A nanobody against the UPF0102 protein GX402_05815

The surface this nanobody covers is formed mainly by a lysine-rich helix and, beside it, a proline-rich loop that runs into a strand. It belongs to the UPF0102 protein GX402_05815, from a Bacteroidales bacterium. All structures and outcomes here are computed predictions, and none comes from an assay.

Target sequence: MFKNTNKEIGDLGEKIAGKYLISKGYEIVGQNIRWKKYEIDLIIKKDDWLIFVEVKTRKMGAYIPAIESINKNKLQAMSNFADNYIKEIDWNGNIRFDAVIISYSYLTPPIIKHIENLSIE

Starting nanobody: QVQLQESGGGLVQAGGSLRLSCKASGITVSDYIMTWYRQAPGKERELVALIFRNGSTITVDSVKGRFTISRDNVQNTVYLEMNNLKPEDTAVYYCNALDPDTNEFYWGQGTQVTVSS

In silico complex, binder last:
Amino acid sequence: MFKNTNKEIGDLGEKIAGKYLISKGYEIVGQNIRWKKYEIDLIIKKDDWLIFVEVKTRKMGAYIPAIESINKNKLQAMSNFADNYIKEIDWNGNIRFDAVIISYSYLTPPIIKHIENLSIE
Amino acid sequence: QVQLQESGGGLVQAGGSLRLSCKASGITVSDYIMTWYRQAPGKERELVALIFRNGSTITVDSVKGRFTISRDNVQNTVYLEMNNLKPEDTAVYYCNALDPDTNEFYWGQGTQVTVSS
């Protein structure tokens, strides 16, 4: 489907994820924010939840694979970022880690999966 | 039965304009992420523009400022307004409807756009 650089594909995927999350009632409060060696793709908010989102864009063959969880190292990095971020803004509400997976191929439109409440296993 | 029917394609001179239409039946376009794709001869199908259920849009960089996606919920139709057309815009243009909650999707049959130099 896409004949773009990895950066262009990733940028389009992040735009798609952001617009999708807004359409579900979330507010985007941060995008591509860095702290030390850590980076968060999206930070969103809904009610008393501050949610740190990893966006993954991947090329698929003729099928869409089962839901894939974020690996433990990435989730730990997200948690380290979040610990600093919530201190900076004095956040006292709930926090959550989510993923949005954008899967594309020449056979399907970009398929969007929002995985709520990631956990380290 | 879901059907997406594209129209408005044709032959146009470089610098010209066209408006493509995607009339839907069997679905309500505002319940779906609606997308225009194009496929040039010998190339992979590529995304051009999307309109989300809340009306917000994304247009890819290669056509940004020249192409605009829009939606008419009364007519149940999605449009692609194409301005300042270039020979490299020559392709078959496809409409797609995606339900992002179920991942069910539908393709139209396509409409040919040919831009002559």

Residues are numbered sequentially along each chain, not by an antibody scheme. At the start, the binder's CDR2 lies against the target's helix at K15, I16, K19, Y20 and S23. CDR3 reaches the target's Y20, T108, P109 and I111, with framework residues adding contacts nearby. Each variant is made from the running best and compared with it, beginning with the starting design.

Q: What does L98Y do in the binder's CDR3?

A: It is predicted to strengthen binding, and the variant becomes the running best. Leucine rests on the target's P109. Tyrosine keeps that contact, extends to I111 and I112, and hydrogen bonds to the backbone of I112. Its longer reach and added polar bond probably outweigh the loss of packing between the binder's N103 and the target's I111.

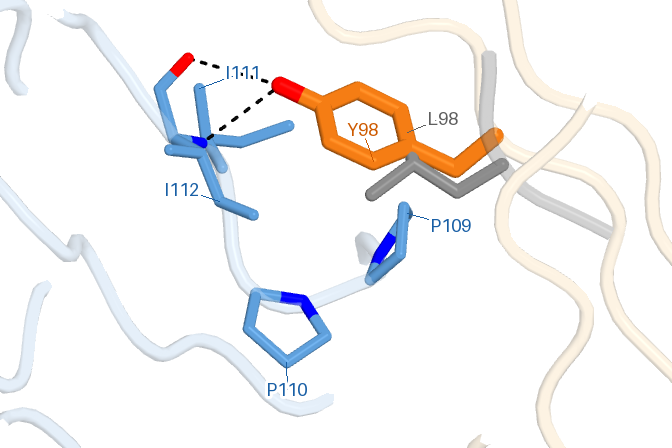
L98Y beside P109, P110, I111 and I112, with the old side chain gray, the new one orange and the target's residues blue. These views use one predicted model apiece and draw its polar contacts as dashes; only those that persist from model to model count as bonds in the text.

Q: How does S56A, in CDR2, fare?

A: The variant is inferior by the score and is set aside. Serine only grazes the target's K19, and so does alanine, while the binder's L47 gains a contact with the target's M1. These contacts do not explain the decline, though losing a polar group near a lysine may contribute.

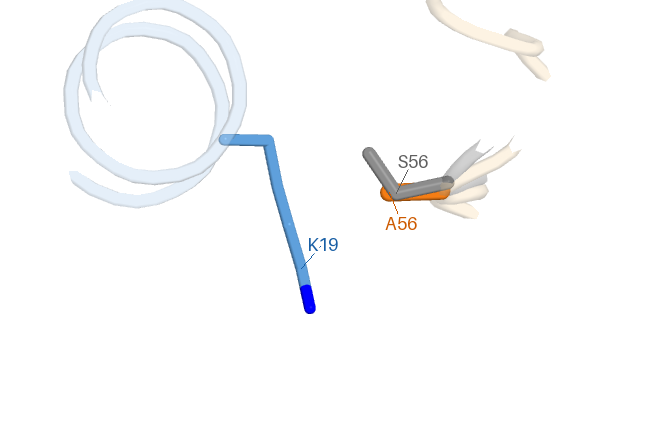
S56A next to the target's K19.

Q: What follows from N103V in CDR3?

A: By the model, this variant is far less likely to bind, and N103 stays. The asparagine just brushes the target's I111, and the valine variant cannot be placed reliably. So faint a contact does not explain the loss. Perhaps the branched valine changes the shape of the loop.

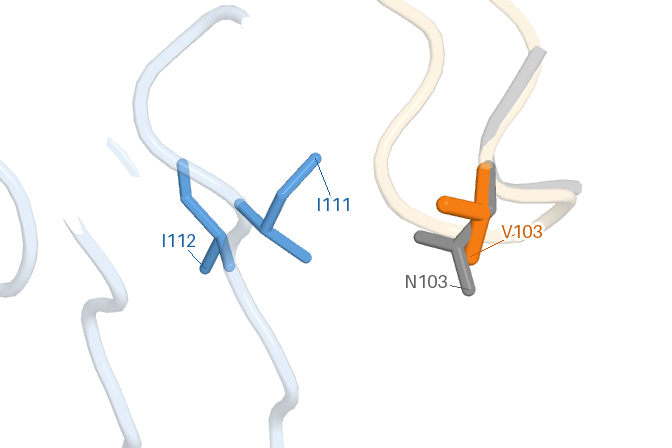
N103V laid onto the earlier design's pose, near the target's I111 and I112.

Q: What happens with F52Y in CDR2?

A: Binding is predicted to weaken greatly, so F52 is retained. Phenylalanine nestles among the target's I16, K19 and Y20, whereas the tyrosine variant has no trustworthy placement. The only addition is a hydroxyl, which suggests that this patch of helix has little tolerance for extra length or polarity.

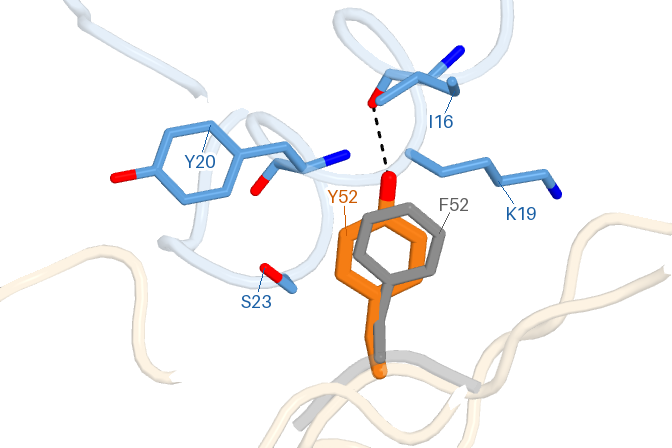
F52Y with the target's I16, K19, Y20 and S23.

Q: And F52L, at the same CDR2 position?

A: The variant is predicted to bind far more weakly and is dropped. Its position on the target is uncertain. Leucine is hydrophobic too, but it may lack the broad, flat face with which phenylalanine covers the target's I16, K19 and Y20.

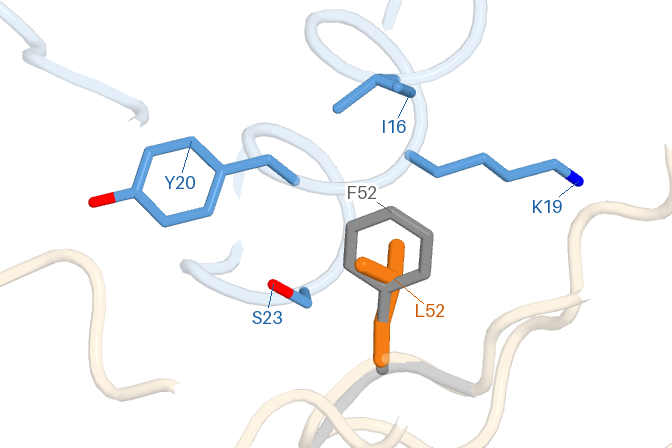
F52L laid onto the earlier design's pose, with the target's I16, K19, Y20 and S23.

Q: What is the effect of Y98D in CDR3?

A: It is far inferior by the score, and Y98 remains. Tyrosine spans the target's P109, I111 and I112 and bonds to the backbone, while aspartate yields no dependable complex. A short, charged side chain is probably ill suited to this nonpolar surface.

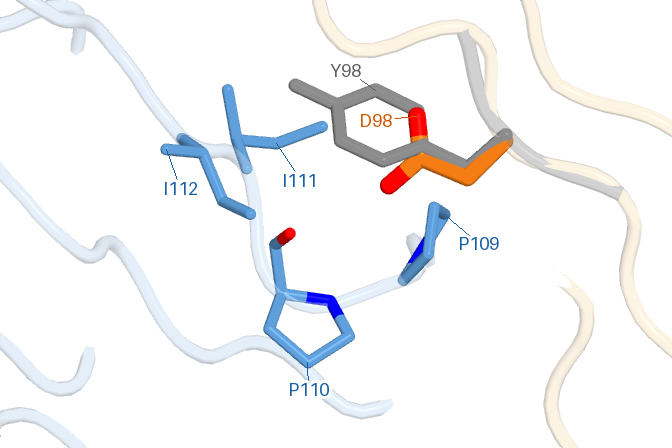
Y98D laid onto the earlier design's pose, by the target's P109, P110, I111 and I112.

Q: How does the model judge P100L in CDR3?

A: Binding becomes much less likely, by the model, and the substitution is not kept. Proline sits against the ring of the target's Y20, but with leucine no clear binding arrangement emerges. Leucine preserves nonpolar character while freeing the backbone, so proline's rigidity may matter here.

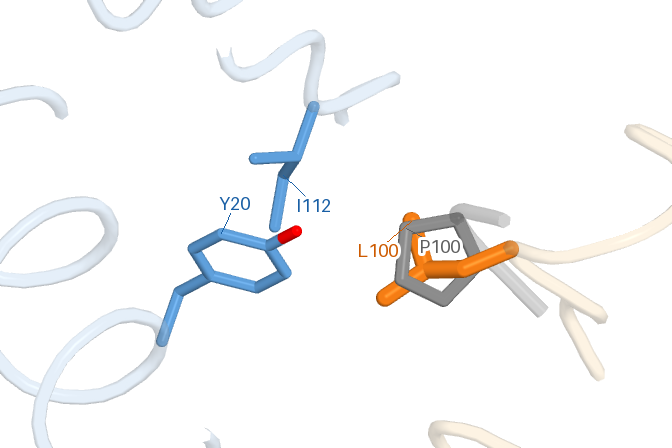
P100L near the target's Y20 and I112.

Q: What about P100N, which puts a polar side chain there?

A: This is predicted to weaken binding sharply, so P100 stays. The model cannot settle on a placement. Asparagine gives up both the backbone constraint and the nonpolar ring that meets the target's Y20, and either loss could be responsible.

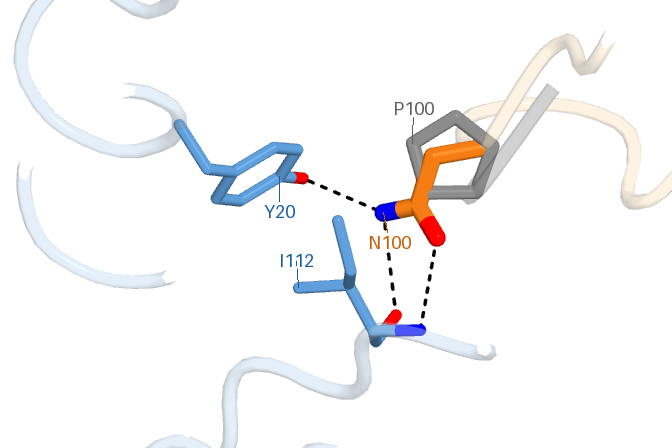
P100N near the target's Y20 and I112.

Q: Where does P100W leave the design?

A: It is much inferior by the score, and the running best is unchanged. Tryptophan could in principle stack with the target's Y20, but no reliable structure supports that. It may be too bulky for the space proline occupies.

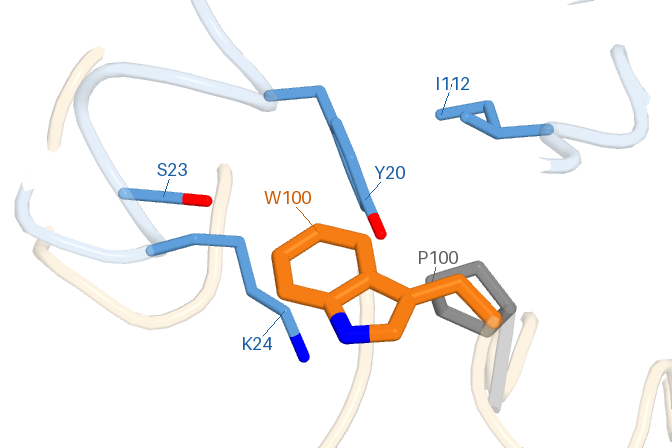
P100W with the target's Y20, S23, K24 and I112.

Q: What does P100Y bring?

A: The model makes this variant far less likely to bind, and it is discarded. Its placement is again doubtful. A smaller aromatic side chain appears to be no substitute for proline's compact fit against the target's Y20.

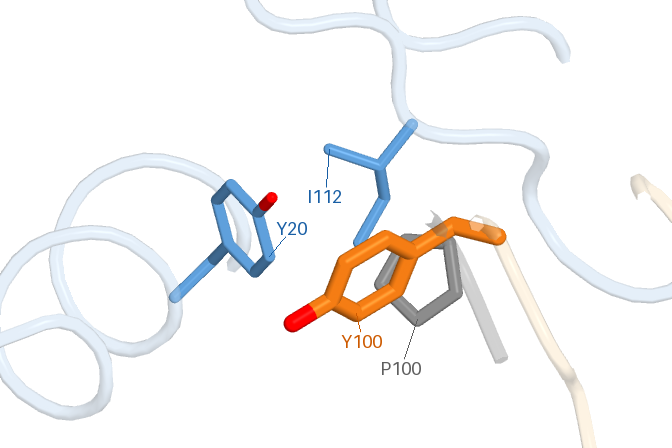
P100Y laid onto the earlier design's pose, near the target's Y20 and I112.

Q: What comes of F105L, further along CDR3?

A: Much weaker binding is predicted, so F105 is kept. Phenylalanine lies over the target's T108 and P109, and the leucine variant cannot be positioned with confidence. Aromatic rings often pair well with proline, and leucine may be unable to reproduce that fit.

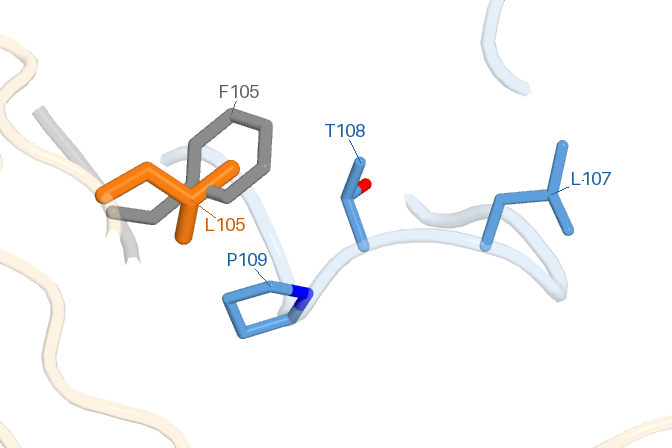
F105L beside the target's L107, T108 and P109.

Q: How does S56R affect the design in CDR2?

A: The score finds it far inferior, and it is not carried forward. Serine's light touch on the target's K19 gives way to an uncertain complex. Arginine would bring a long, positive side chain toward that lysine, so charge repulsion is a plausible cause.

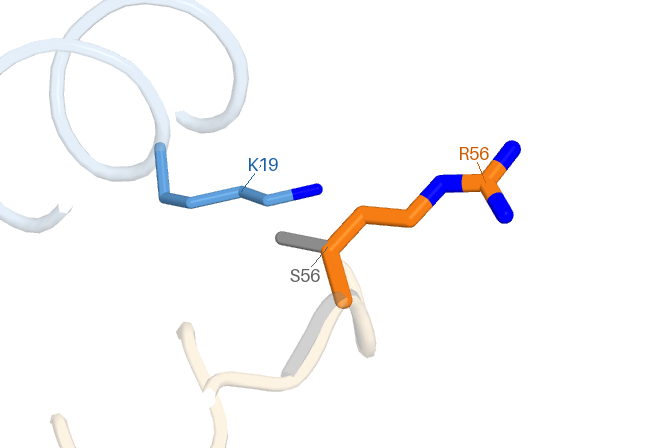
S56R laid onto the earlier design's pose, next to the target's K19.

Q: What happens when CDR3 takes P100M?

A: The variant is predicted to bind much more weakly, and proline stays. No convincing placement is found. Methionine is flexible and can adapt to many nonpolar surfaces, so the result hints that hydrophobic contact with the target's Y20 is not enough.

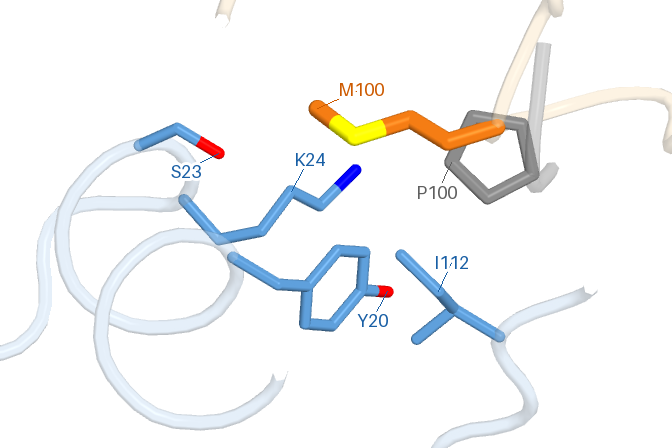
P100M with the target's Y20, S23, K24 and I112.

Q: What does S56E do in CDR2?

A: It is predicted to bind more tightly and becomes the running best, now carrying Y98 and E56. Where serine hardly reaches the target's K19, glutamate lies along it and forms a salt bridge. Charge pairing is the likely reason, consistent with the poorer result for alanine and the much poorer one for arginine.

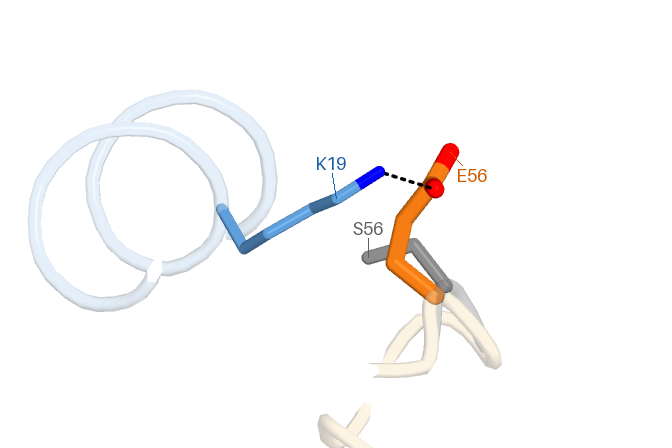
S56E next to the target's K19.

Q: And R53T, also in CDR2?

A: This variant is superior by the score, so T53 joins Y98 and E56 in the running best. Arginine skims the target's Y20, and threonine skims S23 instead. The binder's P100 also gains packing against the target's I112. With so little direct contact at position 53, the benefit may come from removing bulk and positive charge near a lysine-rich helix.

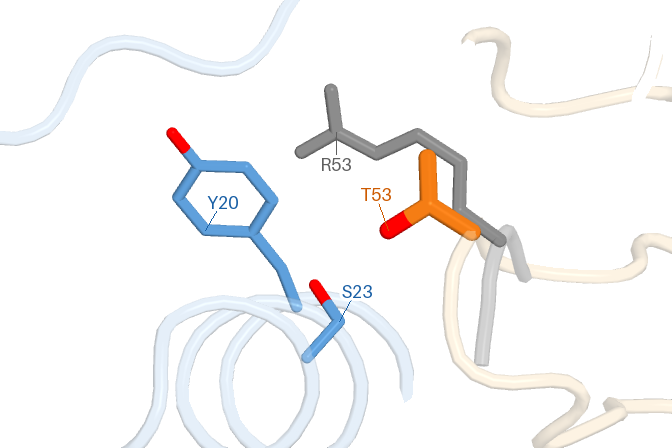
R53T near the target's Y20 and S23.

Q: How does P100I fare in CDR3 of this design?

A: It is predicted to weaken binding greatly and is dropped. Isoleucine meets the target's Y20 and I112 as proline does, and the binder's F52 gains contact with the target's S23. However, the binder's Y98 loses both its packing and its backbone hydrogen bond at the target's I112. This suggests that proline helps hold its neighbour in place.

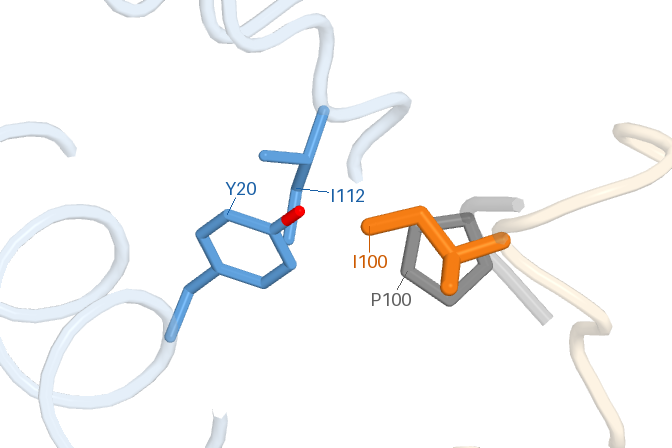
P100I with the target's Y20 and I112.

Q: What is the result of P100H?

A: By the model, the variant is far less likely to bind, and P100 remains. Histidine keeps contact with the target's Y20 and adds a hydrogen bond to K24, but neither it nor the binder's Y98 now packs against the target's I112. The new bond apparently cannot make up for that. Across the substitutions here, proline's particular shape seems to be what counts.

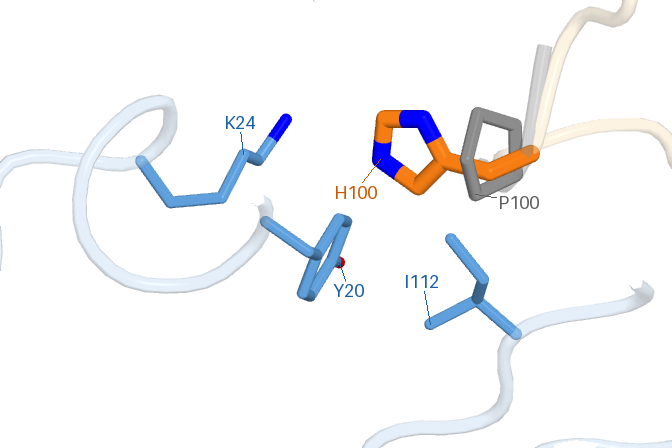
P100H with the target's Y20, K24 and I112.

Q: What does F52Y do now that CDR2 carries T53 and E56?

A: It is again far inferior by the score, so F52 stays. Tyrosine still lies against the target's K19 and Y20 and adds S23, but it trades packing on I16 for a hydrogen bond to that residue's backbone. The binder's E56 also gains contact with the target's I22. As with leucine, the likeliest reading is that phenylalanine's exact nonpolar fit is hard to replace.

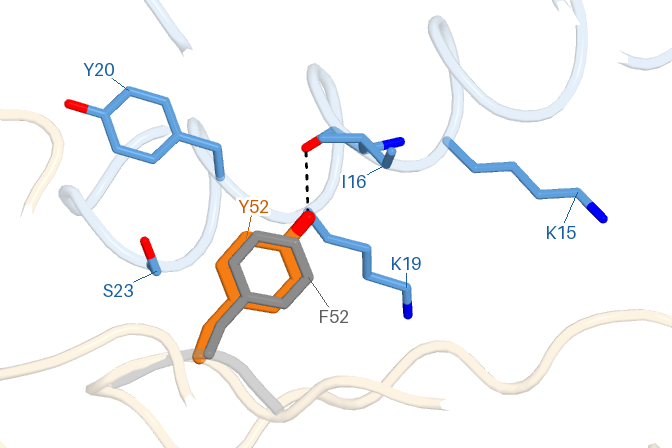
F52Y with the target's K15, I16, K19, Y20 and S23.

The best design overall carries L98Y, S56E and R53T. It is far superior to the start by the score, and its interface is predicted with confidence.

Final nanobody: QVQLQESGGGLVQAGGSLRLSCKASGITVSDYIMTWYRQAPGKERELVALIFTNGETITVDSVKGRFTISRDNVQNTVYLEMNNLKPEDTAVYYCNAYDPDTNEFYWGQGTQVTVSS

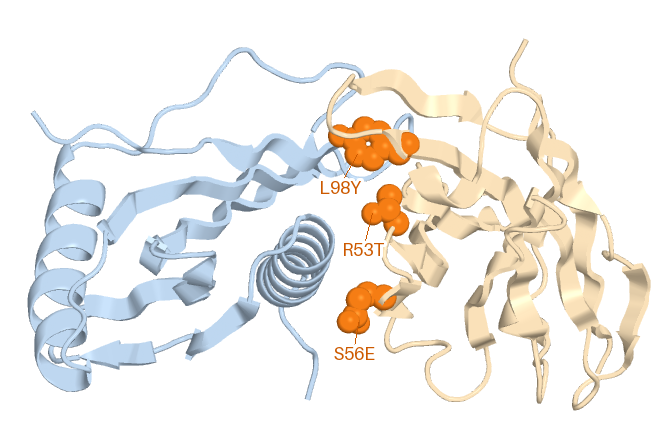
The whole final complex, with the target pale blue, the binder pale orange and the side chains that differ from the start as orange spheres.

On the target's helix, the predictions favor a phenylalanine at binder position 52, covering I16, K19 and Y20, with the binder's I58 alongside. They favor glutamate at 56 to pair with the target's K19, and threonine over arginine at 53. The final model also has salt bridges from the binder's D61, D101 and E44 to the target's K15, K24 and K59, respectively, though no variant tests them.

On the target's loop and strand, the predictions favor rings. Tyrosine at binder position 98 spans P109, I111 and I112 and bonds to the backbone, while phenylalanine at 105 covers T108 and P109. Proline at 100 bridges the helix and the strand through the target's Y20 and I112.

The predictions argue against every tested replacement of the binder's P100, tyrosine or leucine at 52, leucine at 105, aspartate at 98, valine at 103, and alanine or especially arginine at 56. Overall, they favor closely fitting rings on the target's nonpolar patches and negative charge facing its lysines.